Fitting an antibody to a bacterial glutaredoxin

The starting design is an antibody Fv set against glutaredoxin from a Planctomycetota bacterium, covering a surface of helices and loops.

Target: MRRMSKQQKTPVRMYSIPYCPFCVGAKQMLDELQIQYEDIDISGEPDRRAFTAQILPGHYSAPLILIGDEPIGGYDELRALHGGGELLPRIFEDA

Starting design: VH: EVQLVESGGGLVQPGGSLRLSCAASGYTFTSYVMNWVRQAPGKGLEWVGWIITGTGITTYAADFKRRFTFSLDTSKSTAYLQMNSLRAEDTAVYYCAKMSHNSSDDPRYSHVWGQGTLVTVSS VL: DIQMTQSPSSLSASVGDRVTITCSASQDVSQDLNWYQQKPGKAPKVLIYFTDYLQSGVPSRFSGSGSGTDFTLTISSLQPEDFATYYCQQDFSSPETFGQGTKVEIK

Co-folded model of the target and the binder:
Amino acid sequence: MRRMSKQQKTPVRMYSIPYCPFCVGAKQMLDELQIQYEDIDISGEPDRRAFTAQILPGHYSAPLILIGDEPIGGYDELRALHGGGELLPRIFEDA
Amino acid sequence: EVQLVESGGGLVQPGGSLRLSCAASGYTFTSYVMNWVRQAPGKGLEWVGWIITGTGITTYAADFKRRFTFSLDTSKSTAYLQMNSLRAEDTAVYYCAKMSHNSSDDPRYSHVWGQGTLVTVSS
Amino acid sequence: DIQMTQSPSSLSASVGDRVTITCSASQDVSQDLNWYQQKPGKAPKVLIYFTDYLQSGVPSRFSGSGSGTDFTLTISSLQPEDFATYYCQQDFSSPETFGQGTKVEIK
């Protein structure tokens, strides 16, 4: 747990490619919000479109972000959840 | 409708400086990546770099990172390319482009280029 | 740096012809390969991204294929508005790189 009084209740995973600008942006956003996440490099996958689409139908790119077992999408979806006030309550106990 | 408008091009002497602007409209400016690409007269396309408009993180092609700097004014939905120590080989049309690395059908990830602005470096 | 080599550098074709342009990468770029069309005096326009995904509003006569290092843009029946220069681009790794271009001209 960070020095903050809040405790992260929900694991976060990100399927990413190290170079991808949206992956870079998503990682920085999560770091600034003090959200711990597992970074899973998929640059070695033989068919990245098929890989991500199996997890989230219609999602063919990196990043692919999950909150718990729920795939939410990529960078834009992460920003939308945060902008709507939904991200932190799903991740941390008691806002 | 997404639109990008470059400005600030012109004639400059070698060793000089110039700042290009890229005014964006029709989308949430801070949600995407702004690319800079140039094209010398009669030549192909060359990537200069990008800036993540929500974070300010930048990446440059090696030839440019010492002389070129990206910056933003998010209150004006505008990206800037500061060019210093200009050389004759920097003569080109400079484009800004909203490019997407995502292959989603979502219109927010559409690829849009500006019309370009000409920079001429000549004595 | 990943070098992108297009073939041919130019071609002459007639309306209705099938046109095939290839793009070879010096290293594996996975599926991160885009195709652009540029007409004289205009900005480039994306046709295809992520190997074979057609940009909205682009005619279905354009298609892409390939993976890894070898990619192809196909125009199934060339139209008058398709006479242009075509570029491939990889966005798998930094620096992003473009092919040298293929000019498609009227025969």

All structures and outcomes here come from computation, not from experiment. H: and L: mark the antibody's heavy and light chains, target residues have no prefix, and numbering is sequential along each chain.

H:V33, H:W50 and H:Y109 cover a largely nonpolar patch formed by Y19, P21 and F22. Charged contacts flank it: H:R108 pairs with D76 and E77, while L:D32 and L:D52 pair with R48 and R49, respectively. Each mutant is made from the best design so far, called the template, and replaces it only by scoring above it.

Problem: How does H:S31D+H:I52V+H:G54L fare?

Solution: It scores far below the template. Originally H:S31 hydrogen-bonds to R79, H:I52 rests on P21 and V24, and H:G54 grazes Y75 and R79. The mutant cannot be placed reliably, so its contacts offer no explanation.

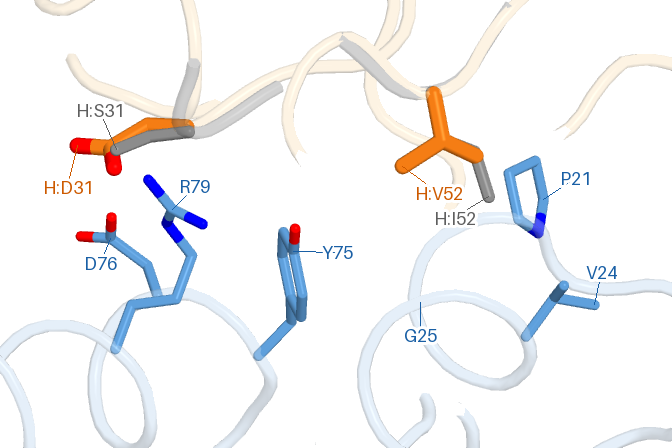
H:S31D+H:I52V laid onto the template's pose, with old side chains gray, new ones orange and target residues, including P21, V24 and R79, blue. The close-ups each come from a single predicted structure, whose polar contacts are dashed; a bond that most other predictions lack is treated as absent in the text.

Problem: What does H:T55S+L:S30Y+L:S94K do?

Solution: Predicted affinity rises, and this becomes the template. In CDR-L1, L:Y30 trades serine's hydrogen bond to R48 for packing on S43 and G44, small loop residues that plausibly leave room for a ring. H:S55 lets go of Q28, and L:K94 stays against Y19. No single mutation can be credited.

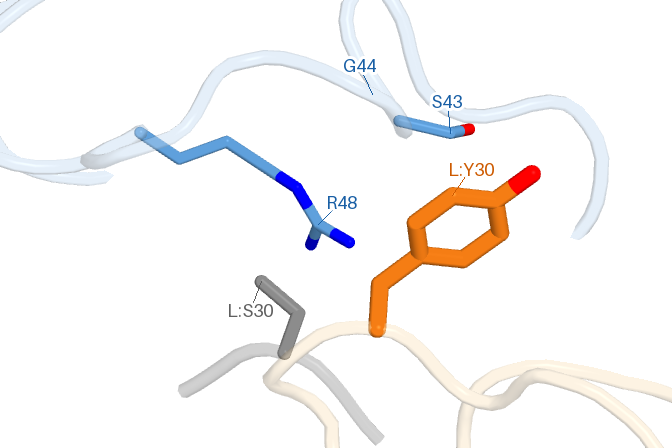
L:S30Y beside S43, G44 and R48.

Problem: Does H:I52L+H:S103N help or hurt?

Solution: It is predicted to be beneficial, and both mutations carry forward. In CDR-H2, H:L52 meets F22 and Y75 where isoleucine met P21. Leucine branches farther from the backbone, which may help it reach those rings. In CDR-H3, H:N103 lies against R49 and makes a backbone hydrogen bond to it, whereas the template's serine had no stable partner.

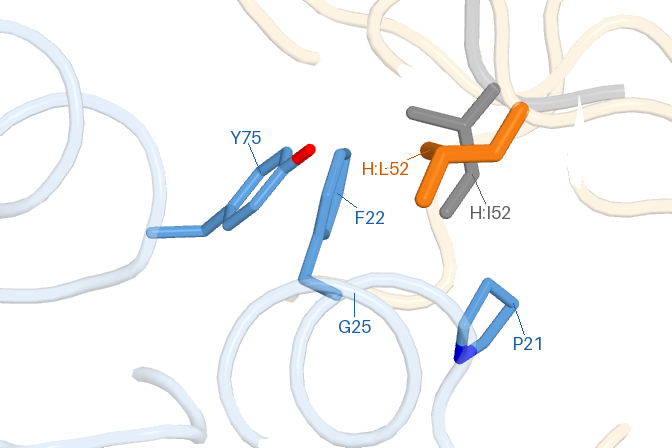
H:I52L among P21, F22, G25 and Y75.

Problem: What follows from H:S31E+H:L52M+L:E96Y?

Solution: Predicted affinity falls sharply. H:M52 keeps leucine's partners and adds P21 and G25, but H:E31 leaves Y75. L:Y96 bonds to the backbone of Y19 without glutamate's packing, and H:W50 loses Y19 altogether. A looser hold on that tyrosine may be the cost.

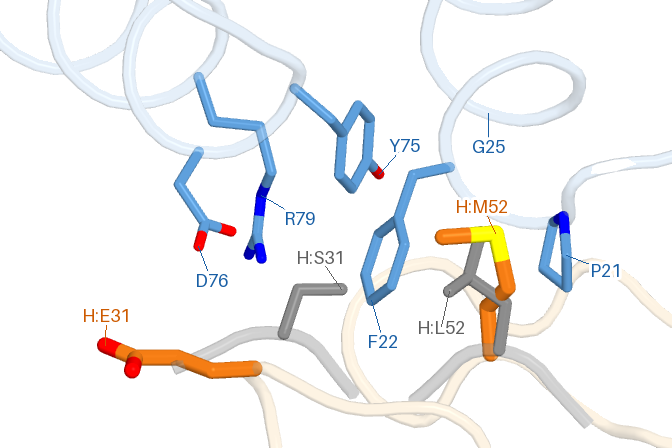
H:L52M+H:S31E with F22, Y75, D76 and R79.

Problem: Where does H:L52V+H:S55D rank?

Solution: It scores below the template. H:D55 gains a hydrogen bond and packing with Y75, but the shorter H:V52 exchanges Y75 for P21. H:R108 also loses its salt bridges to D76 and E77, so the losses may outweigh the gain.

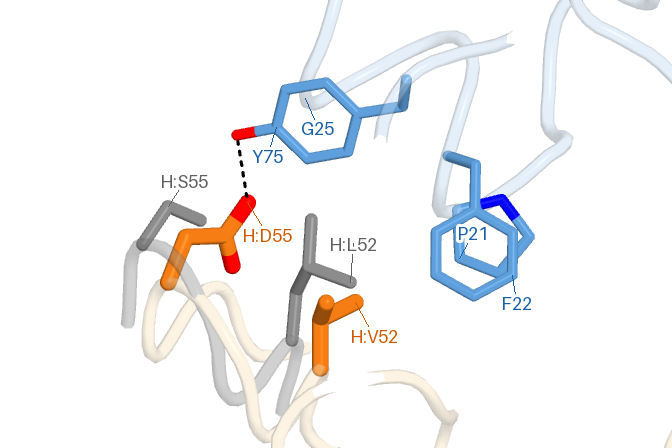
H:L52V+H:S55D near P21, F22 and Y75.

Problem: What is the effect of H:Y109I+L:F50W+L:D91Y?

Solution: It is predicted to destabilize the complex. L:W50 keeps phenylalanine's contacts with R48 and R49, and L:Y91 remains marginal to Y19. H:I109, however, gives up packing on F22 and a hydrogen bond to D76, suggesting that tyrosine's ring and hydroxyl suit this mixed surface.

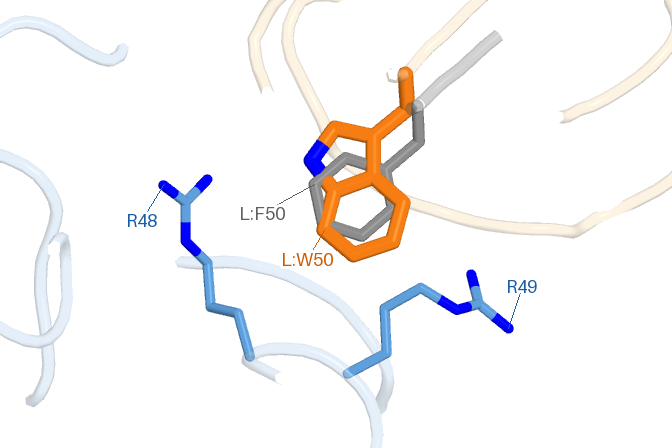
L:F50W beside R48 and R49.

Problem: How does H:Y32M+H:N103G+L:F92L compare?

Solution: It scores above the template and takes its place. H:G103 keeps the backbone bond to R49 without asparagine's packing, H:M32 loses a faint contact with F22, and L:L92 only skims I17 and S43, where phenylalanine packed. These thinner contacts do not explain the gain.

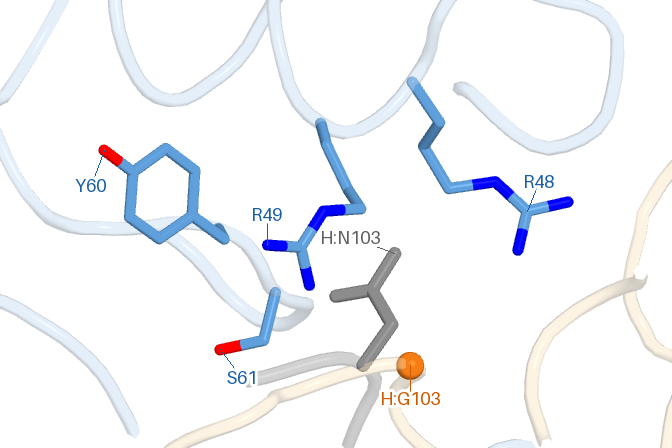
H:N103G with R48, R49, Y60 and S61.

Problem: What happens with H:L52E+L:F50W?

Solution: It is predicted to be strongly deleterious. Both positions keep their partners, and H:E52 even adds a hydrogen bond to Y75. Burying a carboxylate against F22 and Y75 may cost more than that bond returns, though L:W50 could also contribute.

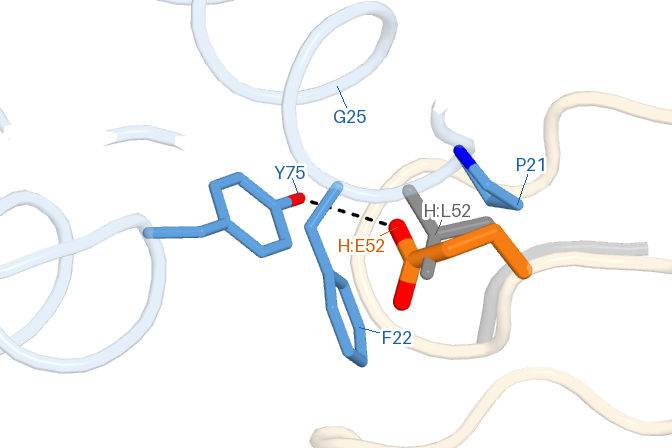
H:L52E among P21, F22, G25 and Y75.

Problem: Which way does H:G103T+L:Y30W+L:D32Q move the prediction?

Solution: Predicted affinity falls steeply. H:T103 and L:W30 retain the old contacts and add hydrogen bonds to Y60 and R48, respectively. But L:Q32 turns the salt bridge with R48 into a neutral contact, and H:S31 and H:Y109 lose their bonds to D76, which may matter more.

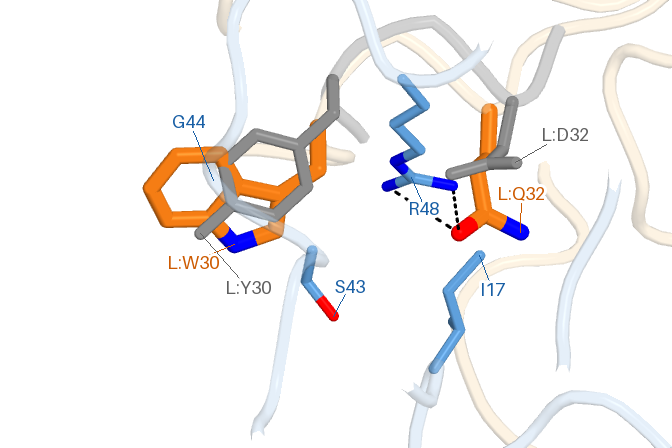
L:Y30W+L:D32Q near S43, G44 and R48.

Problem: What comes of H:L52I+H:S100P+L:F50W?

Solution: It scores far below the template. H:I52 retreats from F22 and Y75 to P21, L:W50 adds D47, and the antibody shifts, parting H:S31 from Y75 and D76. H:P100 only brushes F22, as serine did, but might constrain CDR-H3.

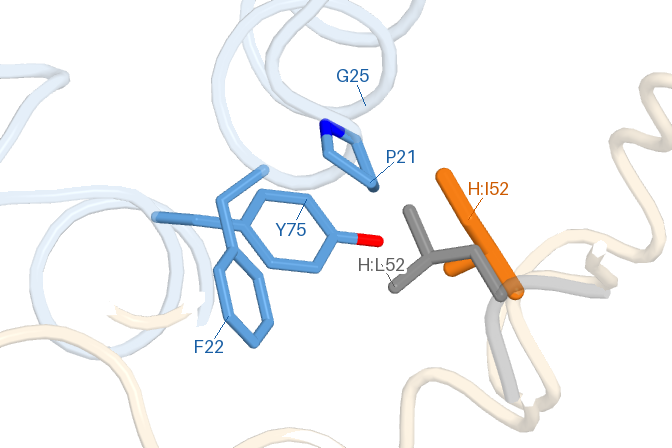
H:L52I with P21, F22, G25 and Y75.

Problem: How does H:G103K+H:S104R+L:Y30Q perform?

Solution: It is predicted to destabilize the complex greatly. H:R104 turns a peripheral position into a salt bridge with E77, but H:K103 loses the backbone bond to R49, and L:Q30 leaves S43 and G44 to bond with R48. The binding orientation changes, and the new charge pair apparently cannot compensate.

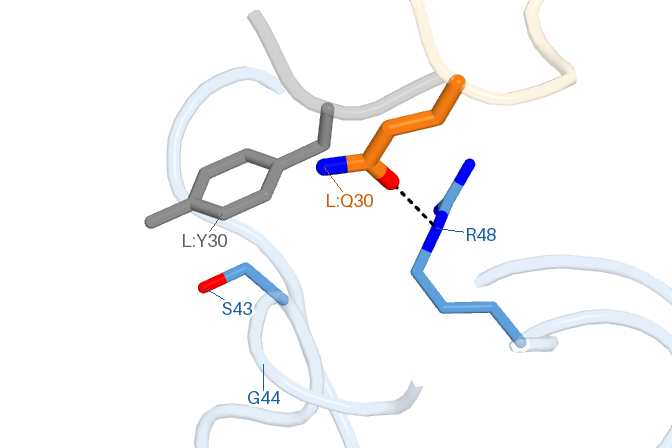
L:Y30Q beside S43, G44 and R48.

Problem: Is H:W50Y+H:H101R a gain or a loss?

Solution: Predicted affinity falls a long way. H:Y50 still covers Y19 and P21 but lacks tryptophan's hydrogen bond to Y19, while H:R101 moves from P21 to C20. Losing that bond, or bringing charge to a nonpolar patch, could be responsible.

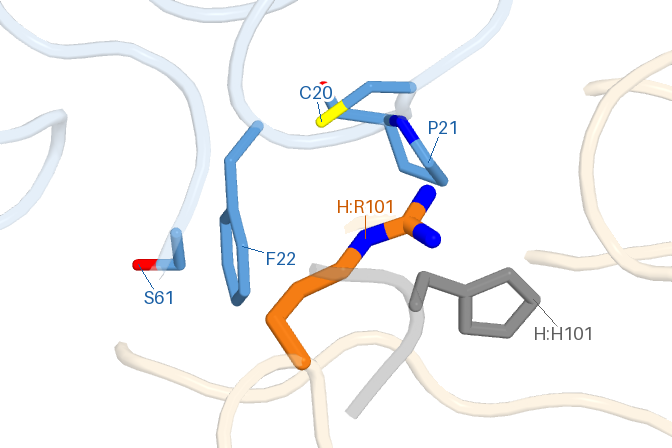
H:H101R near C20, P21 and F22, with the template laid onto the new pose.

Problem: What does H:L52T+H:G103A+L:S93N bring?

Solution: It is predicted to be highly deleterious. H:A103 keeps the bond to R49 and adds packing, and L:N93 stays at the fringe of Y19. The likelier trouble is the small, polar H:T52, which trades F22 and Y75 for P21, along with hydrogen bonds lost at D76.

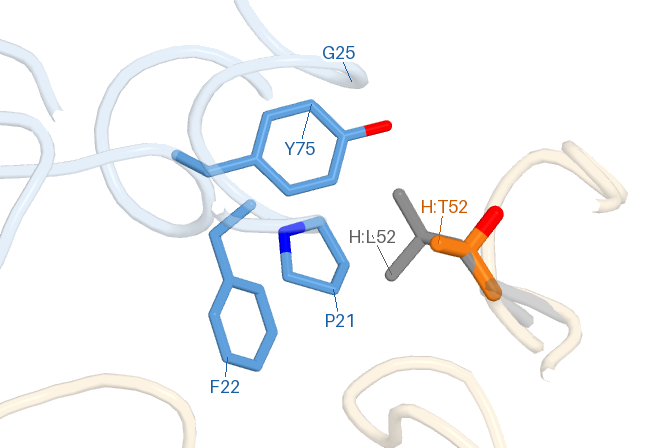
H:L52T among P21, F22, G25 and Y75.

Problem: How does the complex respond to H:V33A+L:S93T?

Solution: Predicted affinity falls. In CDR-H1, H:A33 still meets P21 and F22, and in CDR-L3, L:T93 makes fuller contact with Y19. Yet the antibody resettles, and H:S31 loses Y75 and D76. Valine's bulk may help set the spacing.

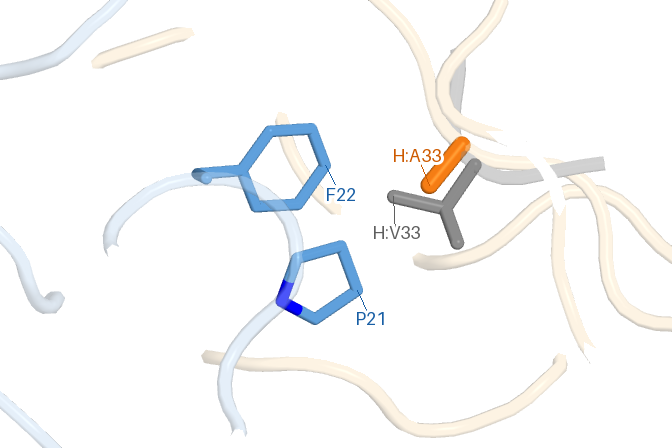
H:V33A beside P21 and F22.

Problem: What about H:W50N+H:Y109V+L:D32W?

Solution: It scores far below the template. The replaced side chains hydrogen-bonded to Y19 and D76 and formed a salt bridge with R48. Removing them together is plausibly costly, but there is no trustworthy model of the mutant complex to confirm it.

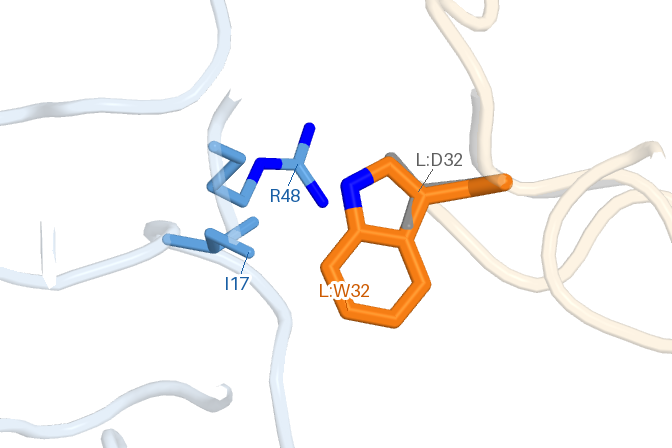
L:D32W near I17 and R48, laid onto the template's pose.

Problem: Where does H:I57V+H:G103S+L:Y30S land?

Solution: It is predicted to be strongly destabilizing. H:V57 keeps Q28 but loses V24, L:S30 lacks the ring that lay on S43 and G44, and H:S103 switches from R49 to S61 and E77. Reduced packing in both chains may underlie the accompanying shift in pose.

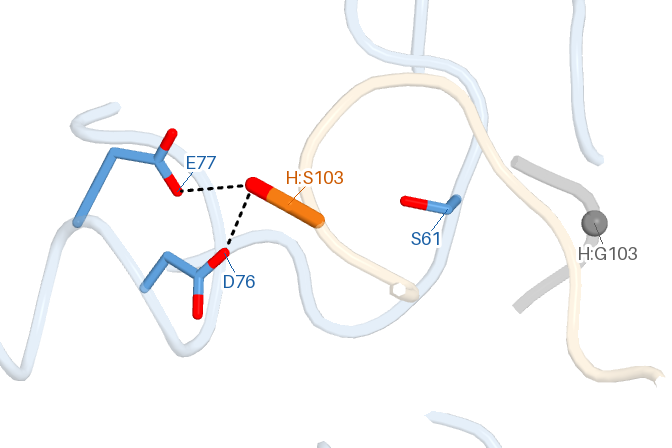
H:G103S near S61, D76 and E77, with the template laid onto the new pose.

Problem: What results from H:F29M+L:D91N+L:S93F?

Solution: It is predicted to be deleterious. H:M29 and L:N91 lose glancing contacts with R79 and Y19, respectively, and L:F93 hardly reaches Y19, like the serine before it. The harm may be indirect, since H:W50 loses its hold on Y19.

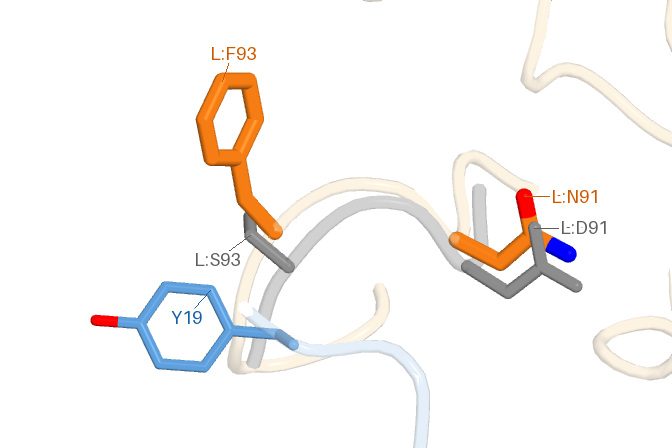
L:S93F+L:D91N beside Y19.

The best design is H:Y32M+H:I52L+H:T55S+H:S103G+L:S30Y+L:F92L+L:S94K. It scores far above the start, and its interface is modelled with confidence.

Final design: VH: EVQLVESGGGLVQPGGSLRLSCAASGYTFTSMVMNWVRQAPGKGLEWVGWILTGSGITTYAADFKRRFTFSLDTSKSTAYLQMNSLRAEDTAVYYCAKMSHNGSDDPRYSHVWGQGTLVTVSS VL: DIQMTQSPSSLSASVGDRVTITCSASQDVYQDLNWYQQKPGKAPKVLIYFTDYLQSGVPSRFSGSGSGTDFTLTISSLQPEDFATYYCQQDLSKPETFGQGTKVEIK

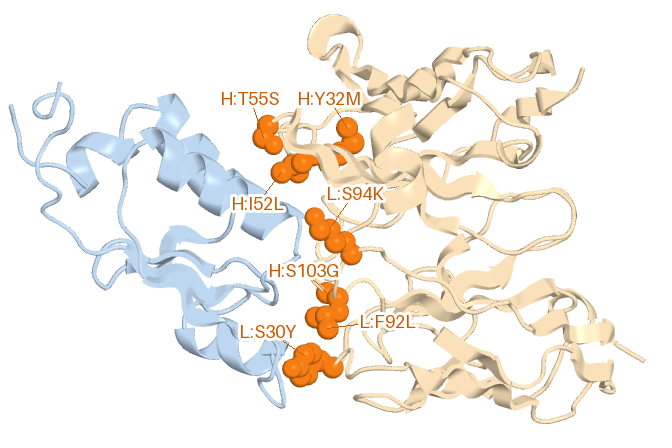
The final complex, with the target pale blue, the binder pale orange and side chains that differ from the start as orange spheres.

Because every mutant combines mutations, the preferences of single positions are inferences. At the centre, the predictions favor nonpolar and aromatic cover: H:V33 on P21 and F22, leucine at H:52 against F22 and Y75, and H:W50 on Y19, which both it and L:E96 hydrogen-bond.

Around this they favor a small hydroxyl at H:31 and tyrosine at H:109 for D76, a ring at L:30 over S43 and G44, and glycine at H:103, its backbone bonded to R49. Complementary charges complete the rim: L:D32 with R48, H:D105 with R49 and H:R108 with E77.

The predictions argue against charged or beta-branched residues at H:52, tryptophan at L:50, and changes that loosen Y19 or neutralize the partner of R48. Added contacts tend not to pay when they displace this arrangement.